Client: The target is an aminoglycoside phosphotransferase domain-containing protein from a Candidatus Heimdallarchaeota archaeon.

Target sequence: MFNITRKEMKYQLKEFFKVKYRGAGGIRISAIQEVLSSWEIAMFSFNLKCKYKRESYDLHFYIRFYLTRDGIERAQNDFPAFEKFKLLKFKIPKIPVVRYVEGVNDYFPFPFLIIEYYPTISLLELLKDSKIEEKKEFKDLLARLDLIRDNE

Starting binder: MPTKKDYIDSLKDLIKEVKKRLKKAKGEKAEYIKQFLDFLQRRLKKIKKHGASKEKIKEFVEFAKSAAKIVFSQ

The predicted pose of the binder on its target:
């Protein structure tokens, strides 16, 4: 059974995002919750809060650890499946999106994916509103895309 | 009450055990154990070079022992 303390996970995730989100300030990891635990996979949800270009962000992620000896291969095989699914959806999907794939790494002893999901808001519902450009949820989505794009 | 040195020694002992398991392993299992060994050794090197609080070292050692059980079971 994969057993990591919340402190150790918070620590390593903060270090990871300091590298991935260079230029972002105040990186804080919170709300770490176990979602799945098996012999092959351990999965947790967490939130990331930060500031970038004077905007505050609250991002939602899963981290999926691959615990078997073929874990690097499994992680790499899952990444294209998620990317293909993204390409089949139009440009702002509600589905989870893999943002990072890590094989051998300095943060954890197992390979992992980091998958972003958006709070439940349908782009169709936003598009039905005649004031969509004024909606906080739409502005937040655009700002999240800018943050990710600028730090890739 | 365990000291910072006690936790560092515990990590060194774990590394020795992983090395023993690596010597007996072959193929994919050996590569898997080697990756884990390398991870532990890199973390120990960082702890020695940059320092860490007793609490940080304790947290890592407890996690590393749990991870080792998974690695050895494969």

Consultant: Every structure and binding effect here is computed, not measured.

Client: The first step makes Lys29Arg, Phe63Val and Gln74Asp in the binder. Does predicted binding go up, down or stay flat?

Consultant: Down, sharply. In the baseline, Lys29 on helix 2 rests against the target's Arg69, Phe63 on helix 3 covers its Phe2, Ile4, Glu8 and Pro109, and Gln74 in the terminal loop meets its Thr68 and Arg69. The variant has no reliable binding arrangement, and the blame cannot be apportioned.

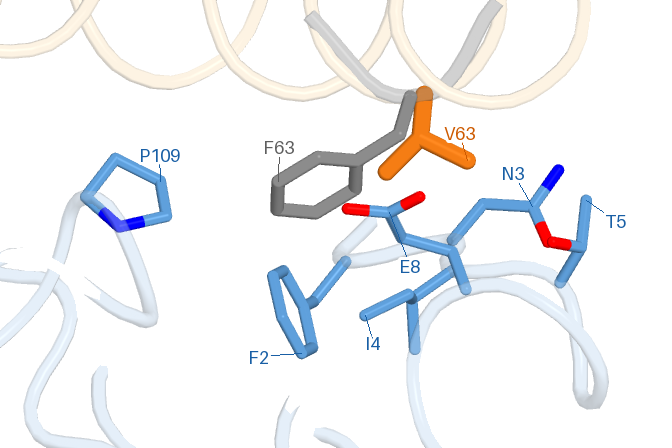
Phe63Val overlaid on the baseline pose near Phe2, Ile4, Glu8 and Pro109, with the old side chain gray, the new one orange and target residues blue. Only one of the repeated predictions is pictured each time, with dashes for its possible hydrogen bonds; the text counts only contacts that most of the models share.

Client: With Arg43Leu, would binding suffer?

Consultant: Yes, it is predicted to suffer badly. Arg43, on helix 2, forms a salt bridge with the target's Glu8 and hydrogen bonds to its Gln12 and Tyr107 backbone. Leucine can do none of this and finds no lasting partner. Some packing is gained and some lost elsewhere, but the missing polar network is the likely cause.

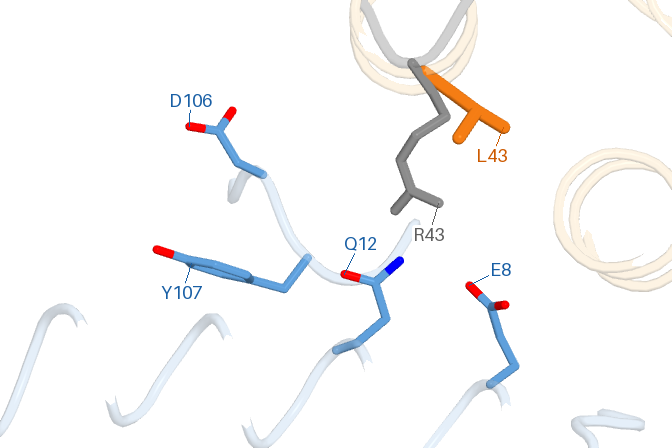
Arg43Leu with the target's Glu8, Gln12 and Tyr107.

Client: Does Gln74Ile gain or lose affinity against the baseline?

Consultant: It loses a great deal of predicted affinity, and no dependable pose emerges. Gln74 lies against the target's Thr68 and makes a backbone hydrogen bond to its Arg69. Isoleucine keeps the backbone atoms, so the explanation is uncertain; a branched, nonpolar side chain may fit this polar edge poorly.

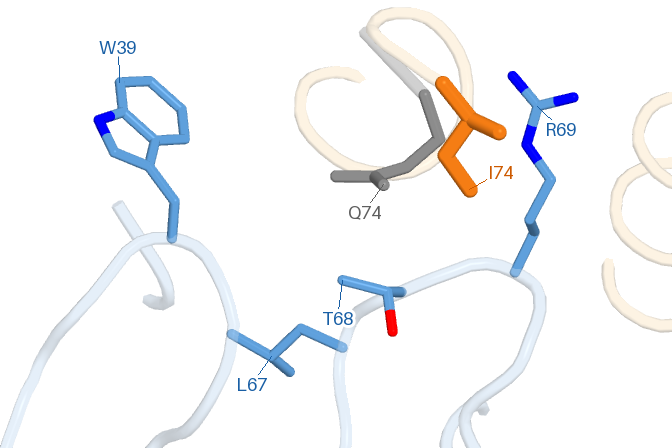
Gln74Ile overlaid on the baseline pose beside the target's Leu67, Thr68 and Arg69.

Client: Tighter or looser after Lys29Glu, Phe39Asp and Phe63Ile?

Consultant: Far looser in the prediction, with no convincing complex. Phe39, on helix 2, normally lies along the target's loop from Asp106 to Pro109. Aspartate removes that ring and could bring negative charge near Asp106. That is a plausible cost, but the contacts of Lys29 and Phe63 are disturbed too.

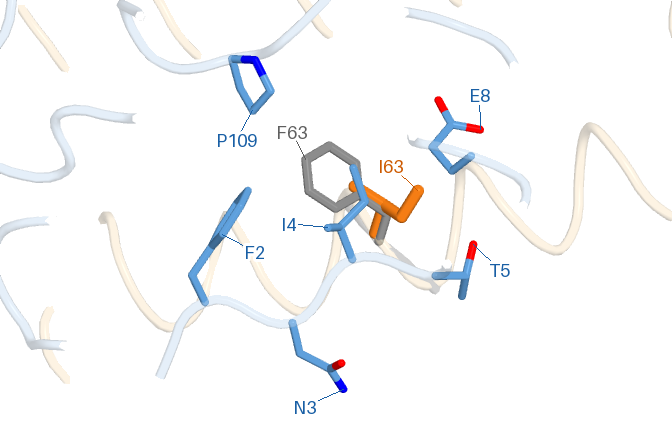
Phe63Ile overlaid on the baseline pose near the target's Phe2, Ile4, Glu8 and Pro109.

Client: Up, down or flat for Lys29Met, Tyr32Arg and Phe39Tyr, all on helix 2?

Consultant: About flat, as modelled, so the baseline stays. Met29 only grazes the target's Arg69. Arg32 keeps Tyr32's hydrogen bond to the target's Leu67 backbone and adds one to the Thr68 backbone. Tyr39 still covers the target's Tyr107 to Pro109, trading contact with Asp106 for a hydrogen bond to the Tyr107 backbone. Meanwhile, binder residues Arg43 and Lys56 lose hydrogen bonds, so gains and losses may cancel.

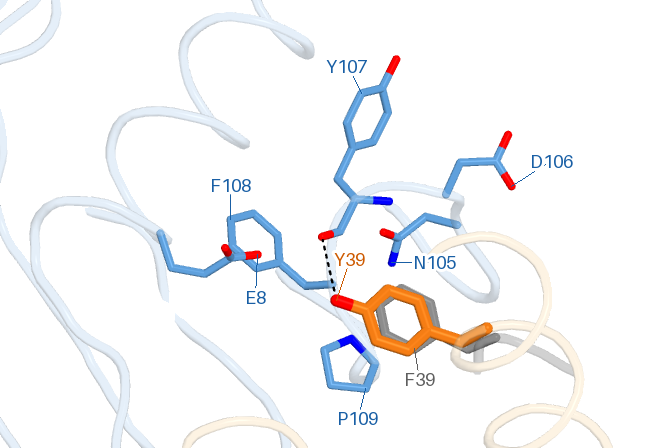
Phe39Tyr with the target's Asp106, Tyr107, Phe108 and Pro109.

Client: Would Arg43Ser, Phe63Ser and Gln74Phe hurt binding?

Consultant: Yes, severely, according to the prediction, which cannot place the binder with confidence. Serine is probably too short to replace Arg43's links to the target's Glu8 and Gln12, and offers little of Phe63's packing surface. Phenylalanine also puts a ring where Gln74 meets the target's Thr68. Any of these could contribute.

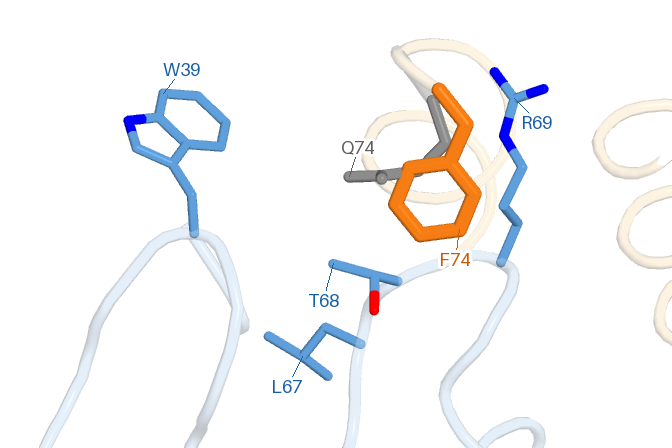
Gln74Phe overlaid on the baseline pose beside the target's Leu67, Thr68 and Arg69.

Client: Is affinity gained or lost with Phe36Tyr, Glu55Lys and Phe63Tyr?

Consultant: Much of the computed affinity is lost. Both tyrosines keep their predecessors' partners, including the target's Pro109. On helix 3, however, Glu55's salt bridge with the target's Lys7 gives way to two positive charges side by side. Binder residues Arg43 and Glu59 also lose hydrogen bonds to the target's Gln12 and Thr5, respectively. Repulsion is the obvious suspect, though the added hydroxyls are not cleared.

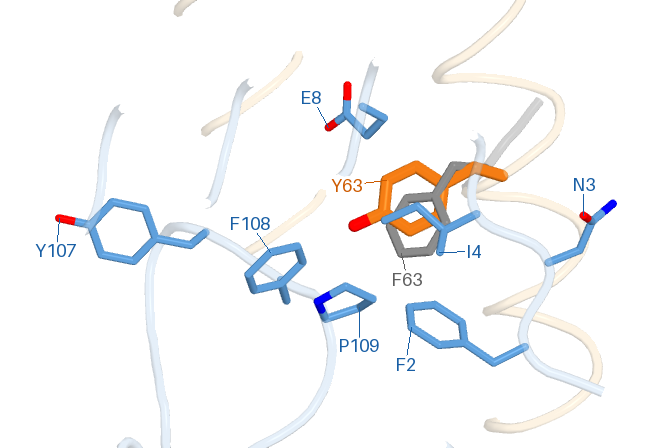
Phe63Tyr with the target's Phe2, Ile4, Glu8 and Pro109.

Client: Tighter or looser with Phe63Ile alone?

Consultant: Much looser, by prediction, and without a trustworthy pose. Isoleucine apparently cannot reproduce the ring's fit against the target's Phe2, Ile4, Glu8 and Pro109. Being hydrophobic is not enough here.

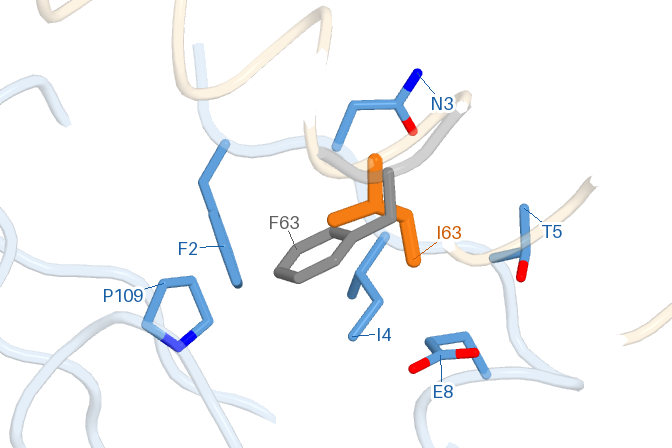
Phe63Ile overlaid on the baseline pose among the target's Phe2, Ile4, Thr5 and Pro109.

Client: Which way does Gln35Glu move binding?

Consultant: Up, in the prediction, and it becomes the baseline. Gln35, on helix 2, rests on the target's Val104, whereas glutamate merely brushes Val104 and Ile72. These contacts do not explain the gain. An extra negative charge might help a lysine-rich binder approach a target with many basic residues, but that is conjecture.

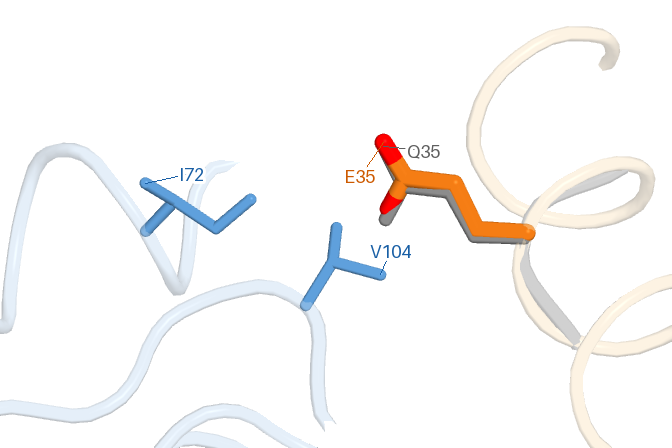
Gln35Glu with the target's Ile72 and Val104.

Client: Would binding suffer from Glu59Leu, Ala67Leu and Gln74Phe?

Consultant: Yes, a steep drop is expected, with no settled binding mode. On helix 3, leucine cannot keep Glu59's hydrogen bond to the target's Thr5, and may be too large where Ala67 meets the target's Phe110. Gln74, against the target's Thr68 and Arg69, is replaced again, so no single cause stands out.

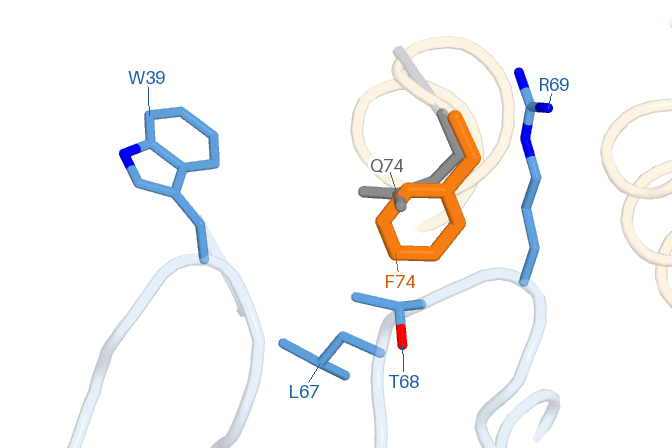
Gln74Phe overlaid on the baseline pose near the target's Thr68 and Arg69.

Client: Do Phe63Met, Ala67Leu and Ile70Val gain or lose affinity?

Consultant: They lose heavily in predicted affinity, and the pose becomes uncertain. All three lie on one face of helix 3, where Ile70 touches the target's Met1, Phe2, Leu67 and Phe110. The side chains stay nonpolar, but removing a ring, enlarging Ala67 and shortening Ile70 together probably spoils the shape match.

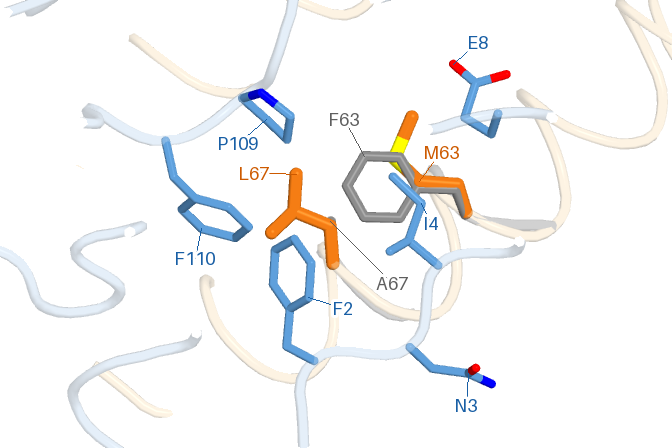
Phe63Met and Ala67Leu overlaid on the baseline pose near the target's Phe2, Ile4, Pro109 and Phe110.

Client: Tighter or looser with Glu59Asn, Phe63Thr and Ser73Asn on helix 3?

Consultant: Tighter, as modelled, and all three join Gln35Glu in the baseline. Asn59 keeps the hydrogen bond to the target's Thr5 and the packing on Thr5 and Lys7, and now touches Glu8. Thr63 retains the target's Phe2, Ile4 and Glu8 and adds a hydrogen bond to its Thr5 backbone. It gives up the target's Pro109, which the binder's Ala67 takes over, while the binder's Ser66 gains packing on the target's Asn3. Position 73 has no stable partner before or after.

Client: How does threonine differ from the other residues tried at 63?

Consultant: It combines compact, branched packing with a hydroxyl. Valine and isoleucine lack the hydroxyl, and serine lacks the methyl group. That may be why it fits, but its companion substitutions could also deserve credit.

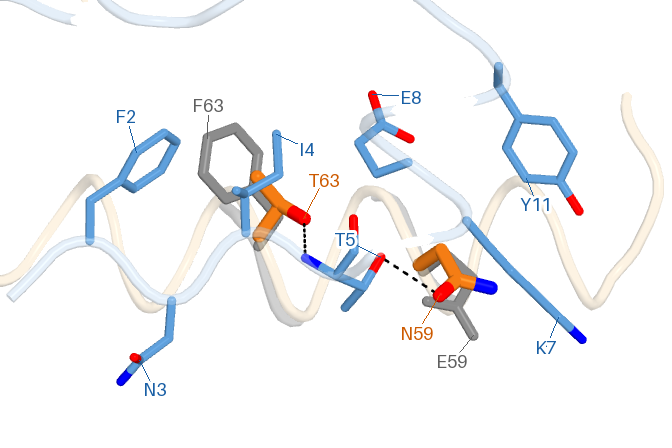
Phe63Thr and Glu59Asn with the target's Phe2, Ile4, Thr5, Lys7 and Glu8.

Client: Up, down or flat after Lys23Ala, Glu28Asp and Glu55Asp?

Consultant: Essentially flat in the prediction, so they are not kept. Position 23, on helix 1, has no lasting target contact, and either acid at 28, on helix 2, just skims the target's Arg69. Asp55 preserves the salt bridge to the target's Lys7 and adds a hydrogen bond to its Tyr11. The binder's Lys29 now touches the like-charged Arg69, perhaps offsetting that addition.

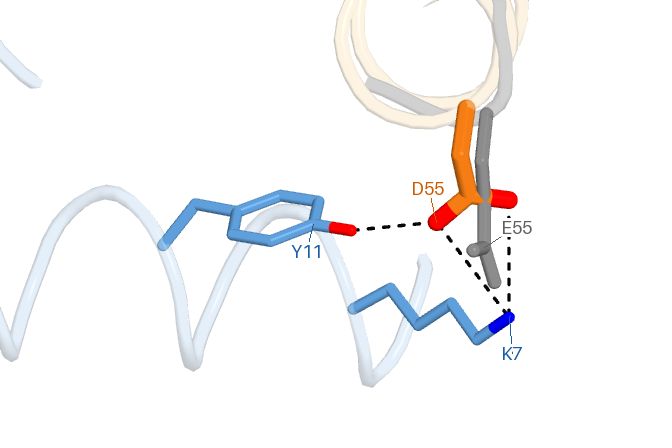
Glu55Asp with the target's Lys7 and Tyr11.

Client: Would Phe36Asp weaken binding?

Consultant: Yes, drastically, as computed, leaving no credible pose. Phe36, on helix 2, lies against the target's Pro109. Aromatic rings pack well on proline, whereas aspartate is small, charged and costly to bury. It might also destabilize the binder's own fold.

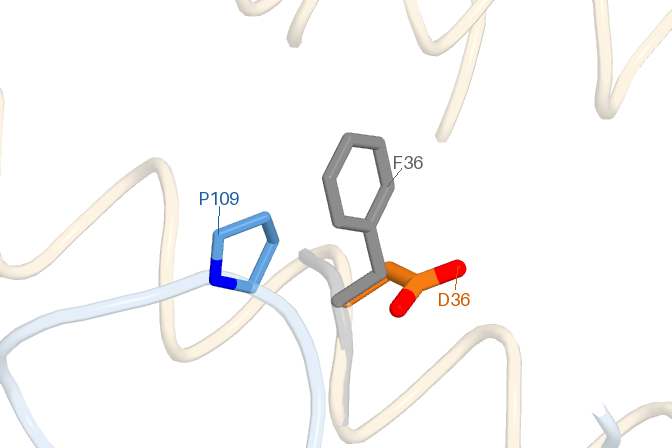
Phe36Asp overlaid on the baseline pose beside the target's Pro109.

Client: Is affinity gained or lost with Arg43Pro, Glu55Ile and Lys56Glu?

Consultant: The prediction is a large loss, with no well-defined complex. The substitutions remove both Arg43's salt bridge to the target's Glu8 and Glu55's to its Lys7, and reverse the charge where Lys56 rests on the target's Tyr11. Proline may also distort helix 2. These effects cannot be separated.

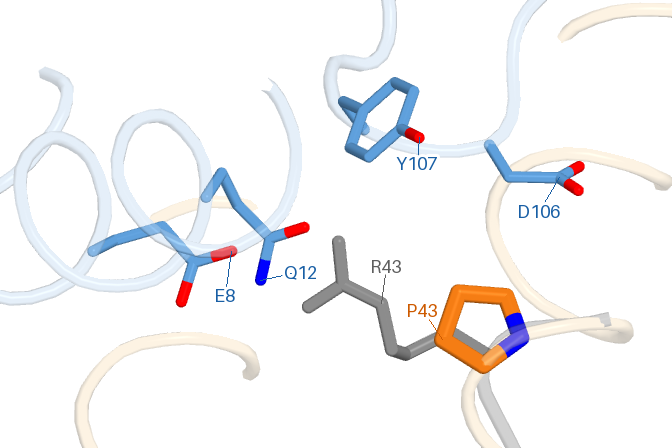
Arg43Pro overlaid on the baseline pose near the target's Glu8, Gln12 and Tyr107.

Client: Tighter or looser after Tyr32Thr, Phe39Leu and Ile70Phe?

Consultant: Far looser is the expectation, and the binder's placement is unresolved. Threonine probably cannot reach the target's Leu67 backbone as Tyr32 does, and leucine lacks Phe39's flat face for the target's Asp106 to Pro109 loop. A ring replacing Ile70 may crowd the target's Phe2 and Phe110. None is tested alone.

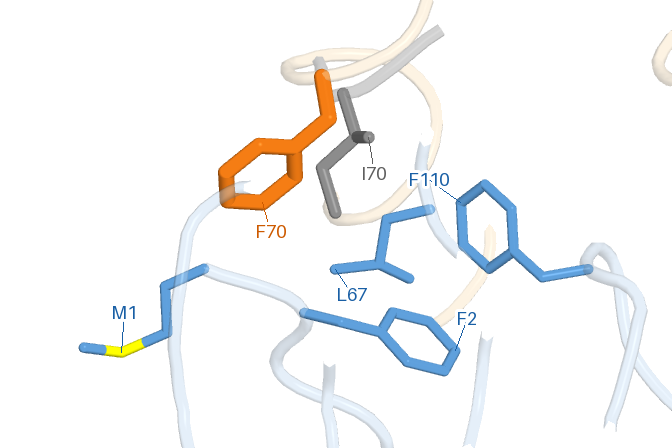
Ile70Phe overlaid on the baseline pose among the target's Met1, Phe2, Leu67 and Phe110.

Client: Up, down or flat for Ala67Tyr?

Consultant: Down by a wide margin in the prediction, with no reliable docking. Ala67 now touches both Pro109 and Phe110 of the target. Its methyl group probably fills the available space, which would also fit the poor showing of both variants carrying leucine there.

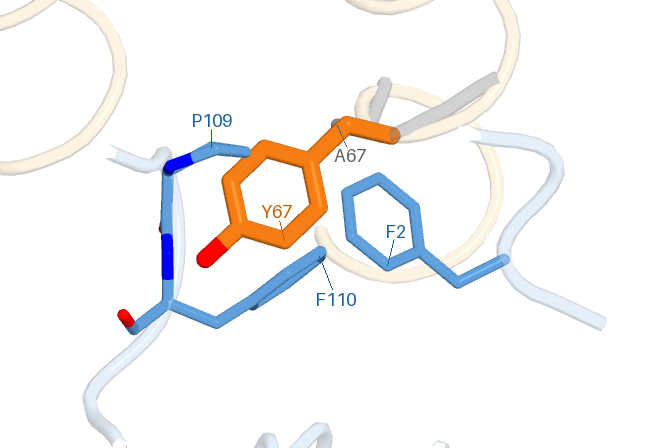
Ala67Tyr overlaid on the baseline pose near the target's Phe2, Pro109 and Phe110.

Client: Which design is best overall?

Consultant: The one carrying Gln35Glu, Glu59Asn, Phe63Thr and Ser73Asn. It is predicted to bind far better than the start, with a confidently modelled interface.

Final binder: MPTKKDYIDSLKDLIKEVKKRLKKAKGEKAEYIKEFLDFLQRRLKKIKKHGASKEKIKNFVETAKSAAKIVFNQ

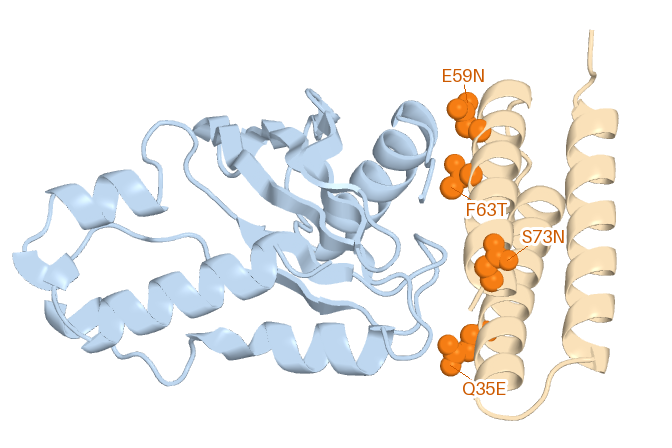
The whole final complex, with the target pale blue, the binder pale orange and side chains that differ from the start as orange spheres.

Client: What does this target want from a binder?

Consultant: On helix 2, the predictions favor aromatic rings at 36 and 39 against the target's Pro109 and its loop, Arg43 opposite the target's Glu8, and a long hydrogen bond donor at 32 for the target's Leu67 backbone. Glutamate is preferred to glutamine at 35, for unclear reasons. Arg42 pairs with the target's Asp106, but is never varied.

On helix 3, they favor an acid at 55 for the target's Lys7, and Asn59 with Thr63 to hydrogen bond to its Thr5, a pair supported only together with Asn73. Small Ala67 and aliphatic Ile70 meet the hydrophobic patch around the target's Phe110, and Gln74 is best retained beyond them.

The clearest predicted things to avoid, each from a lone substitution, are aspartate at 36, leucine at 43, isoleucine at 63 or 74, and tyrosine at 67. Combined substitutions also cast doubt on aspartate at 39 and a positive charge at 55.